The target is L-2-amino-thiazoline-4-carboxylic acid hydrolase from Spirochaetota.

Target sequence: MLSEADKRTIVQKLELIDYLYQRHGQAILDDVGRLESGRMHAIWVDIKSGANGPEDLLNVLWRDMGGEMGMAWTERRDEAGWLRLRCTSCPFADLARAHGYAAAGYALFCAGDHGIVSGFNPELEFSRSTTLMAGDDCCDHAYRLRGG

Starting nanobody, numbered sequentially along the chain: QVQLVESGGGSVQAGGSLRLSCAASGSTYLIARVGWFRQAPGKEREGVAALTPRDGSTYYADSVKGRFTVSLDNAKNTVYLQMNSLKPEDTALYYCAAKGINLGAAGRFGLEDYWGQGTQVTVSA

Predicted structure:
Amino acid sequence: MLSEADKRTIVQKLELIDYLYQRHGQAILDDVGRLESGRMHAIWVDIKSGANGPEDLLNVLWRDMGGEMGMAWTERRDEAGWLRLRCTSCPFADLARAHGYAAAGYALFCAGDHGIVSGFNPELEFSRSTTLMAGDDCCDHAYRLRGG
Amino acid sequence: QVQLVESGGGSVQAGGSLRLSCAASGSTYLIARVGWFRQAPGKEREGVAALTPRDGSTYYADSVKGRFTVSLDNAKNTVYLQMNSLKPEDTALYYCAAKGINLGAAGRFGLEDYWGQGTQVTVSA
């Protein structure tokens, strides 16, 4: 759960990123996203949980850490082998959007998910087409082992 | 608020054996690397043995190769150091250390270093 001190820190970072974004354009957000994705990859490359499959990622990223952060989601598994999430509550999206910093928020918090997945297991496919941060109804994260 | 707690230290005669344990507890976190260090009086702390859970790789200082074995019990979140053929020069305060991911400030992931308080090993001639 985000403390009031955490919220202040987040807003200060988003404000700085948004200021640069307004002055210099999309390249700023692209750079922030690349930096965060690279940082996530470097951190997650050494992590082991079970066979590092989709269910293992669900356990460590969502059930453990997402629960601690206050995320809310549902899960389903389809016939094509996808573990699909429907995330309907994200405190980071709420905070960024309340201050008008959604674009900066995506770069700082959402872009890194690609790095998490690639670091955790390069054989995982990651799909996401909607996010709460962008104003959609949900984040639709999906994970699948690349066909064997 | 991750805590590492060492146990298993004590006094033994040269040639004897000891098994150190390091139990991790506290907030949710994921271990990227874990190891054992030691510090004898008046000397710098030195790495003794380490384990990388992702690939199971291990490291041993030359002075302990063949005598010490590091291992991990995932179910108990516990790392062990089996010390055989102990010598007086193995006498030191032994520390468990880990590098792991947890939620940092503002809910962002970070790598953090954690250290135990140490457990004394004394080897008599």
């Amino acid at each position: 759960m985000l403390s009031e001190a955490d919220k202040r820190t987040i807003v200060q970072k988003l404000e700085l990123i948004d200021y640069l974004y307004q002055r210099h354009g999309q390249a700023i957000l692209d750079d922030v996203g690349r930096l965060e994705s690279g940082r996530m990859h470097a951190i997650w490359v050494d992590i082991k949980s079970g066979a590092n499959g989709p269910e293992d990622l669900l356990n460590v990223l969502w059930r453990d850490m997402g629960g601690e952060m206050g995320m809310a989601w549902t899960e389903r598994r389809d016939e094509a082998g996808w573990l699909r999430l429907r995330c309907t509550s994200c405190p980071f999206a709420d905070l960024a959007r309340a201050h008008g910093y959604a674009a900066a928020g995506y770069a700082l918090f959402c872009a890194g998910d690609h790095g998490i997945v690639s670091g955790f297991n390069p054989e995982l496919e990651f799909s996401r087409s909607t996010t709460l941060m962008a104003g959609d109804d949900c984040c639709d994260h999906a994970y699948r082992l690349r066909g064997g | 608020q991750v805590q590492l707690v060492e146990s298993g230290g004590g006094s033994v005669q040269a040639g004897g054996s000891l098994r150190l344990s390091c139990a991790a507890s506290g907030s949710t976190y994921l271990i990227a690397r874990v190891g054992w260090f030691r510090q004898a009086p008046g000397k710098e702390r030195e790495g003794v043995a380490a384990l990388t859970p992702r690939d199971g790789s291990t490291y041993y200082a030359d002075s302990v190769k063949g005598r010490f074995t590091v291992s991990l019990d995932n179910a108990k979140n516990t790392v062990y150091l089996q010390m055989n053929s102990l010598k007086p020069e193995d006498t030191a305060l032994y520390y468990c250390a880990a590098k792991g991911i947890n939620l940092g400030a503002a809910g962002r992931f970070g790598l953090e270093d954690y250290w135990g308080q140490g457990t004394q090993v004394t080897v008599s001639a």

All structures and effects on binding described here are computed predictions, not laboratory measurements.

## Trial 1: positions 106 and 108

The A106->P, R108->Y variant is one to drop, with far worse predicted binding. In the starting CDR3, A106 lies against target T9 and I10 and hydrogen-bonds through its backbone to target D6. Binder R108 forms a salt bridge with target E36, though close to the target's positive K13 and R39. The variant cannot be placed reliably. Proline lacks an amide hydrogen and tyrosine lacks the charge, so either could be responsible.

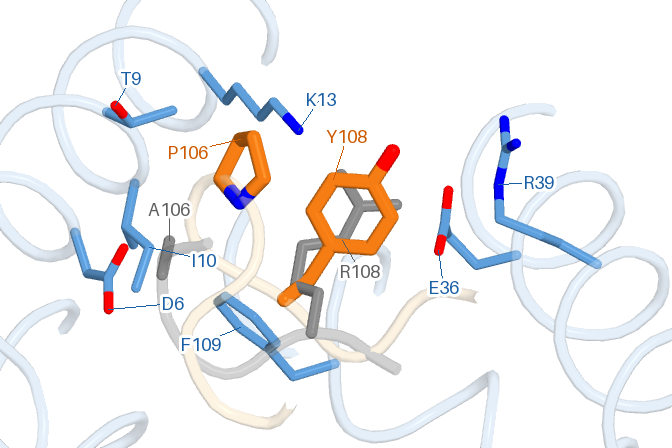
R108->Y and A106->P near target D6, I10, E36 and R39, with old side chains gray, new ones orange and target residues blue. These views use one predicted model apiece and draw its polar contacts as dashes; the description keeps to bonds found in a majority of the models.

## Trial 2: position 102

If N102->R is introduced, predicted binding improves. The CDR3 asparagine only grazes target M65, whereas arginine makes a salt bridge with target D6. Its length and charge probably put an underused position to work. This becomes the baseline.

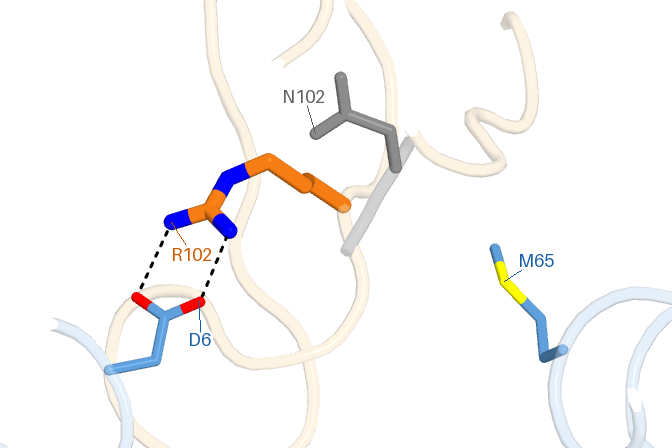
N102->R with target D6 and M65.

## Trial 3: position 101

Following I101->L, the binder is expected to bind more weakly. Leucine keeps this CDR3 position against target I43, W44 and I47 and adds M65. Elsewhere, binder R54 gains a hydrogen bond to the target W44 backbone, while binder T28 leaves target D64 and M65. This mixed exchange does not clearly explain the decline. I101 stays.

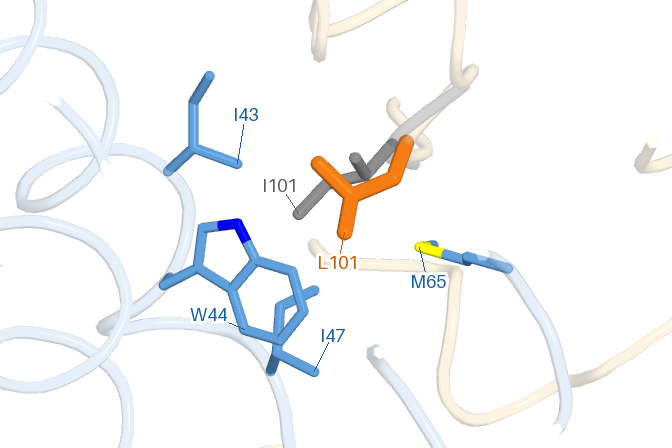
I101->L with target I43, W44, I47 and M65.

## Trial 4: positions 32 and 109

Consider A32->K with F109->W. Predicted affinity falls below the baseline, and neither is kept. Where alanine made little contact, K32 pairs with target D46 and bonds to the target backbone at A42, I43 and V45. However, binder F109 nestles among target M40, W44, L61, M65 and I116, and of these tryptophan retains only the methionines. The larger ring may fit this hydrophobic pocket poorly, though its effect is not isolated.

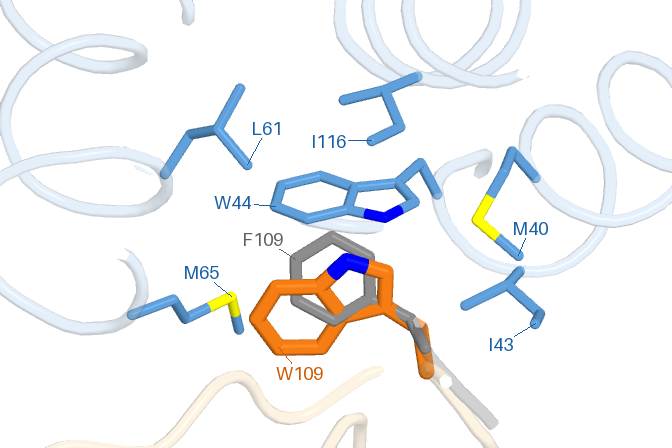
F109->W with target M40, W44, L61, M65 and I116.

## Trial 5: positions 30 and 31

Variant L30->F, I31->L has sharply decreased predicted affinity and is set aside. In CDR1, L30 rests on target W44, I47, V60 and M65. Phenylalanine gives up W44 and I47 and picks up target D64. Binder position 31 goes from marginal contact to nothing consistent. The rigid ring may be unable to settle where leucine does, but either replacement could contribute.

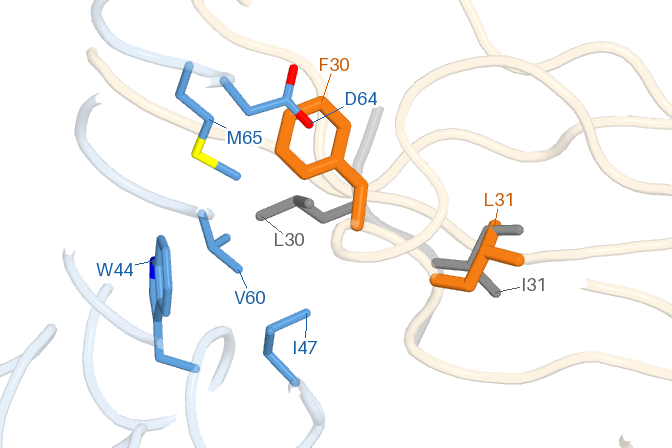
L30->F and I31->L with target W44, I47, V60, D64 and M65.

## Trial 6: position 110

The G110->D variant brings no clear gain or loss in predicted binding. The CDR3 glycine skims target R39 and I43. Aspartate forms a salt bridge with that arginine, while binder R108 loses its packing against target F109. The new pairing may only repay that loss and the cost of desolvating the charges. The baseline stands.

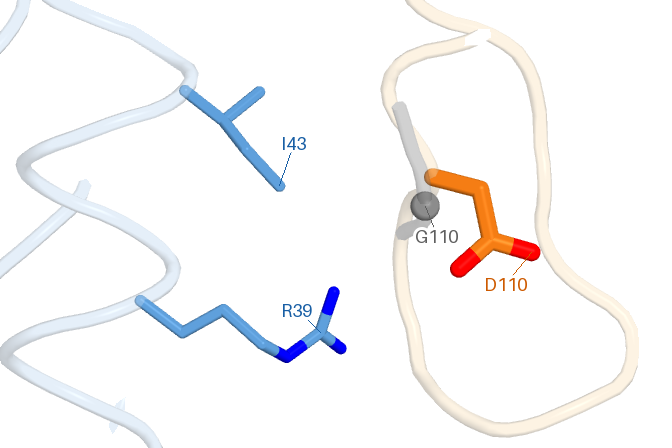
G110->D with target R39 and I43.

## Trial 7: positions 30 and 111

If L30->F and L111->I are introduced, predicted binding is severely impaired. F30 again misses target W44 and I47, although I111 sits more closely against target I43 than leucine did. Binder T28 also loses target D64 and M65, and binder I101 loses target W44. Suspicion falls on F30, shared with trial 5, though neither trial tests it alone. Both leucines stay.

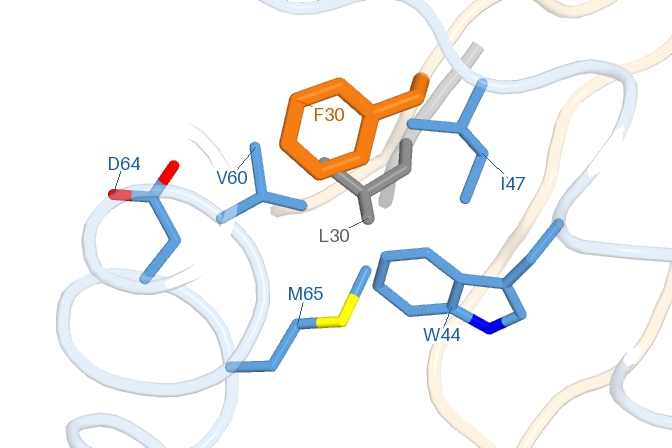
L30->F with target W44, I47, V60, D64 and M65.

## Trial 8: positions 30 and 108

Following L30->R and R108->K, the binder is predicted to bind more strongly, and both enter the baseline. R30 trades much of leucine's hydrophobic contact for salt bridges with target D64 and E68, still lying along M65. Binder R108, by now paired with target D113, gives way to a lysine that keeps this bridge and the packing on target F92 but lets go of target F109.

Binder S27, Y29 and T52 gain contacts with target D64, V60 and D46, respectively, as binder T28 loses its packing. Matching the acidic patch with a flexible positive side chain is a plausible explanation, but the credit belongs to the pair.

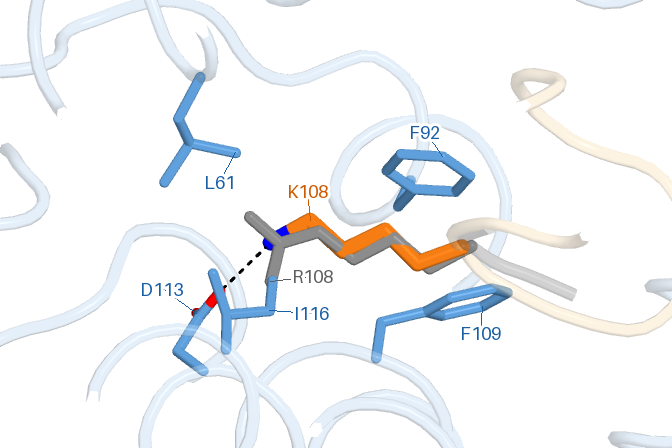
R108->K with target F92, F109 and D113.

## Trial 9: positions 54 and 102

Consider R54->A with R102->K. Modelled affinity is far lower, so the baseline holds. In CDR2, R54 hydrogen-bonds to the target backbone at V45, I47, G119 and F120, whereas alanine merely brushes target K48. K102 keeps the charge but loses the salt bridge to target D6, perhaps for lack of reach. Binder R30 also loses target E68, so the damage is spread across the CDRs.

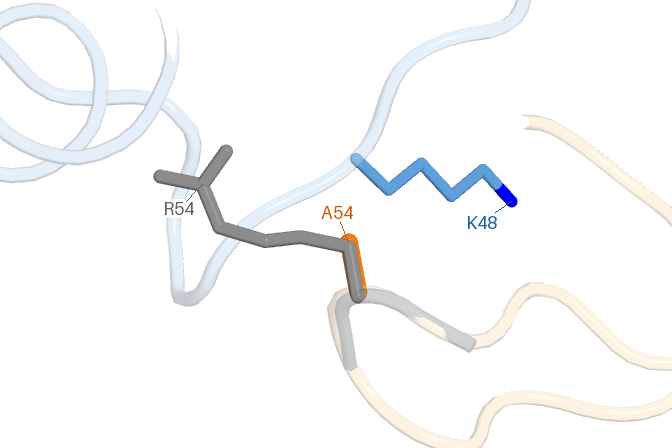
R54->A near target K48, with the old binder laid onto the new pose.

## Trial 10: position 101

Variant I101->L, on the present baseline, roughly matches it in predicted affinity and is not adopted. Leucine holds target W44, I47 and M65 but releases I43, while binder R54 adds packing on target V45. Taken with trial 3, this suggests that leucine offers no advantage here and that its cost depends on the surrounding residues.

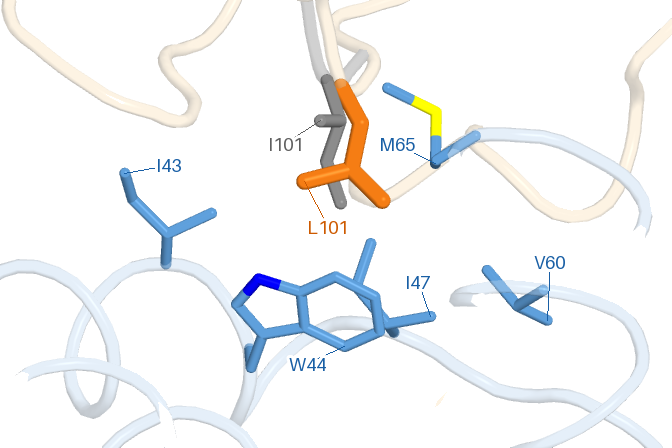
I101->L with target I43, W44, I47, V60 and M65.

## Trial 11: positions 101 and 109

The I101->T, F109->I variant is discarded, as it is predicted to bind far worse. Together, binder I101 and F109 cover the hydrophobic surface around target W44 and M65. No dependable bound arrangement emerges for the variant. Making one side chain polar while shrinking the other probably undermines the core of the interface.

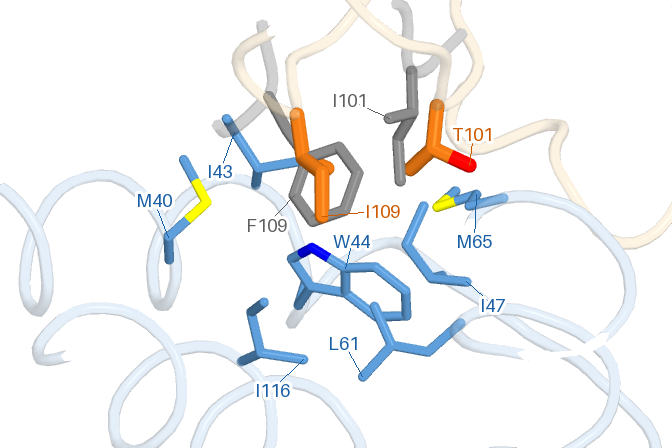
F109->I and I101->T with target M40, I43, W44, I47, L61, M65 and I116.

## Trial 12: positions 103 and 108

If L103->P and K108->L are introduced, the predicted verdict is a large impairment. Binder L103 covers target M65, E68 and M69, and binder K108 pairs with target D113. In the variant the binder shifts, putting P103 against target F109 and L108 against target T9, and the binder's own F109 loses target W44. Lost packing, a constrained loop and a missing charge could all contribute. Neither replacement is kept.

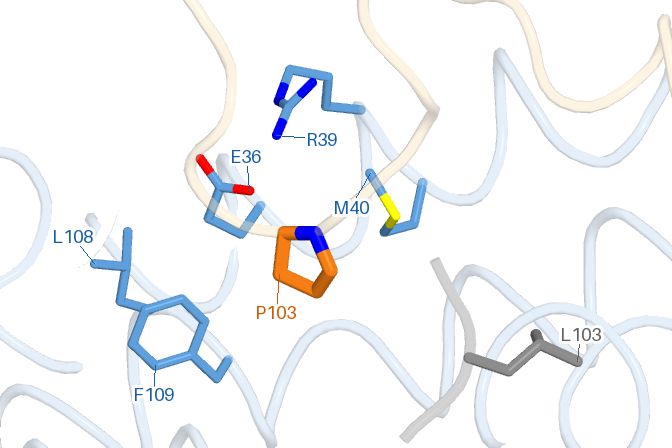
L103->P near target E36, R39, M40, L108 and F109, with the old binder laid onto the new pose.

## Trial 13: position 54

Following R54->G, the binder is expected to bind more weakly, so arginine stays. Glycine loses the hydrogen bonds to the target backbone and scarcely reaches target D46. The binder moves, with its A32 and T52 leaving target D46 and its I101 leaving target W44. This single replacement suggests that R54 helps hold the whole binder in register.

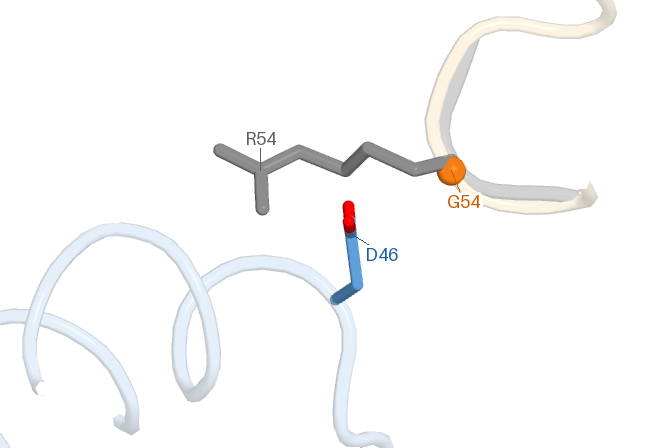
R54->G near target D46, with the old binder laid onto the new pose.

## Trial 14: positions 54 and 102

Consider R54->K with R102->L. Computed affinity is greatly lowered, and the baseline is unchanged. K54 preserves the bonds to target V45, G119 and F120 but not I47. L102 cannot form the salt bridge to target D6 and finds no lasting partner. That is the more conspicuous loss, although lysine may carry a cost too.

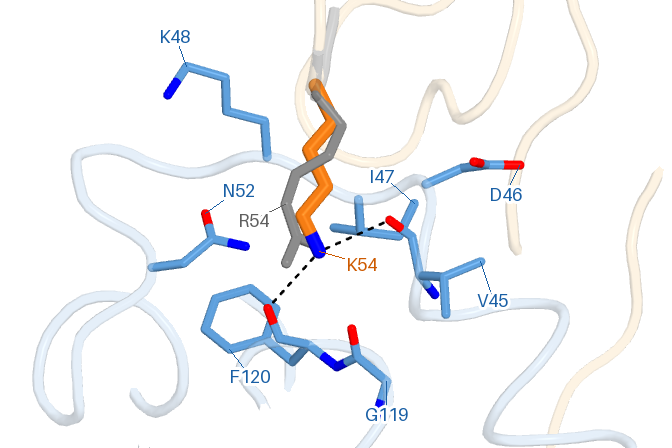
R54->K with target V45, I47, G119 and F120.

## Trial 15: position 54

Variant R54->W shows a large decrease in predicted affinity and is rejected. Tryptophan lies against the target from V45 to K48 but makes none of arginine's hydrogen bonds, and binder I101 loses target W44. This site appears to need hydrogen-bond donors that can reach its backbone, and bulk is no substitute.

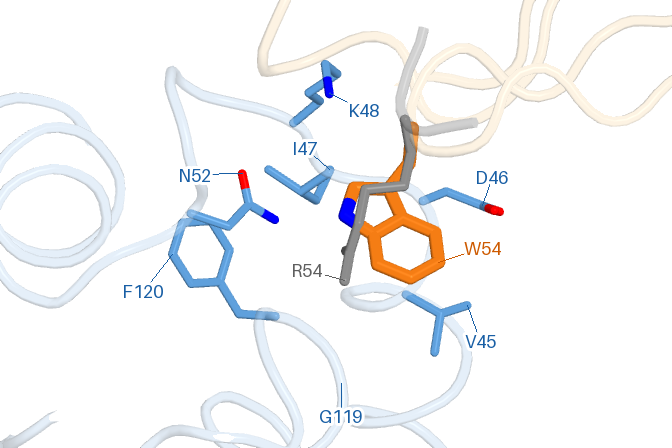
R54->W with target V45, D46, I47, K48, G119 and F120.

## Trial 16: positions 29 and 31

The Y29->K, I31->F variant is a keeper, predicted to bind better, and becomes the baseline. Binder Y29 leans on target V60, whereas lysine only skirts target I47, K48, S49 and V60. F31, like isoleucine before it, hardly meets target D46 and I47. Binder R54 gains a bond to the target W44 backbone but loses packing on K48, and binder S27 and T52 release target D64 and D46. These contacts do not readily explain the gain.

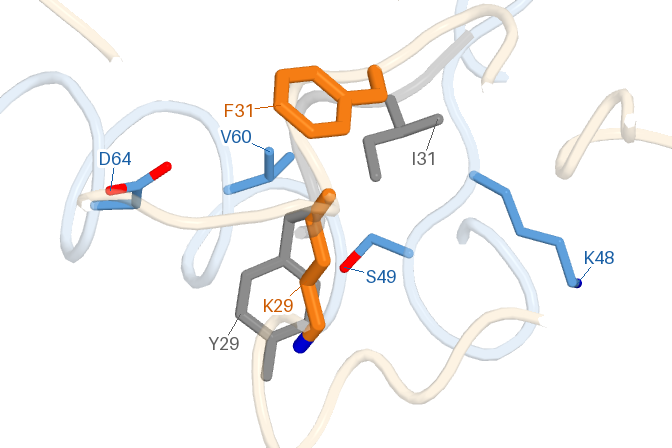
Y29->K and I31->F with target K48, S49, V60 and D64.

## Trial 17: position 111

If L111->G is introduced, predicted binding suffers badly. L111 rests on target I43, and without its side chain the binder has no convincing placement. The effect is large for so modest a contact, so leucine may also support the shape of CDR3, which glycine would loosen. L111 is retained.

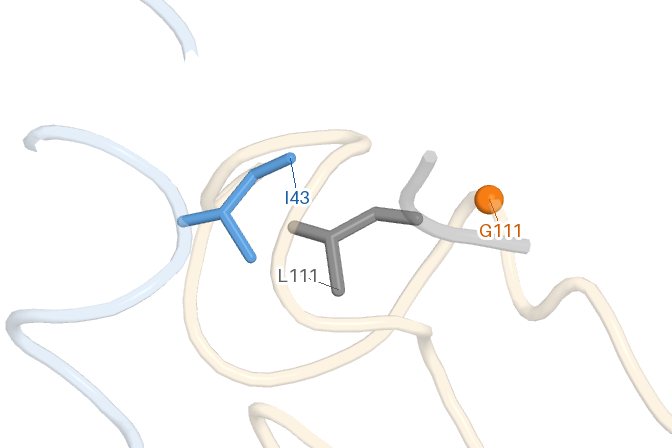
L111->G near target I43, with the variant laid onto the earlier design's pose.

## Trial 18: positions 54 and 105

Following R54->K and A105->L, the binder is modelled to bind more weakly, and neither is carried forward. R54 bonds to the target backbone at W44, V45, I47 and F120, while lysine retains only V45. Binder A105 grazes target R39, and leucine finds no stable contact. The lost hydrogen bonds seem the likelier cause, though the replacements are not separated.

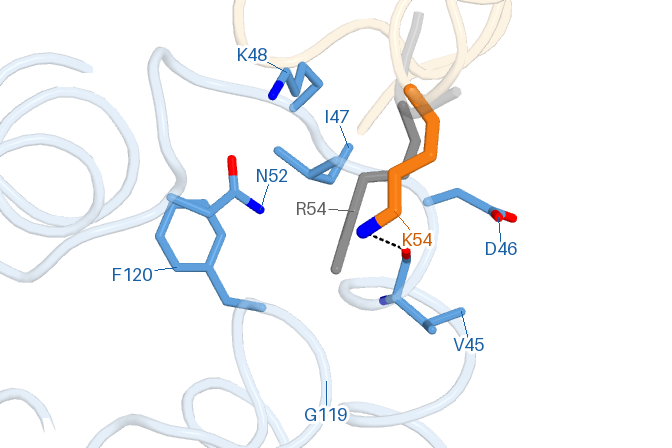
R54->K with target V45, D46, I47 and F120.

## The resulting design

The best design comes from trial 16. It carries Y29->K, L30->R, I31->F, N102->R and R108->K, has a confidently modelled interface, and is predicted to bind far better than the start.

Final sequence: QVQLVESGGGSVQAGGSLRLSCAASGSTKRFARVGWFRQAPGKEREGVAALTPRDGSTYYADSVKGRFTVSLDNAKNTVYLQMNSLKPEDTALYYCAAKGIRLGAAGKFGLEDYWGQGTQVTVSA

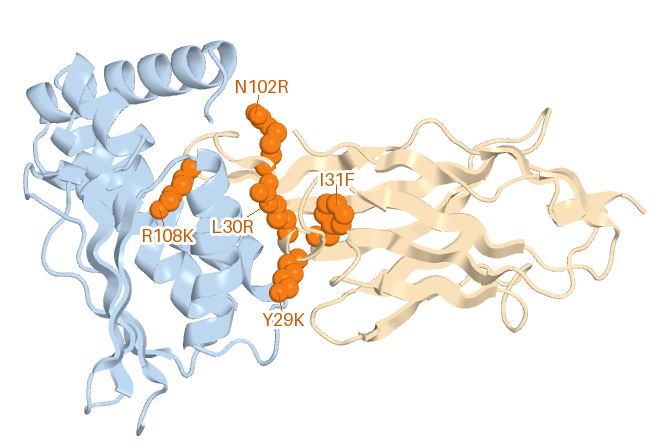
The whole final complex, with the target pale blue, the binder pale orange and side chains that differ from the start as orange spheres.

The predictions favor a hydrophobic CDR3 core, with binder I101 and F109 around target W44 and M65, flanked by binder L103 on target M69 and binder L111 on target I43. Around it they favor positive side chains that reach the target's acids: R30 to target D64 and E68, R102 to target D6, and K108 to target D113. Binder position 54 does best as arginine, bonded to the target backbone. Binder K29 and F31 are favored as a pair, for unclear reasons.

The clearest things to avoid in the binder are glycine or tryptophan at 54 and glycine at 111. Paired replacements also argue, less directly, against phenylalanine at 30, lysine or alanine at 54, a polar residue at 101, giving up arginine at 102, proline at 103 or 106, an uncharged residue at 108, and resizing F109. An added salt bridge does not by itself guarantee better predicted binding, as G110->D shows.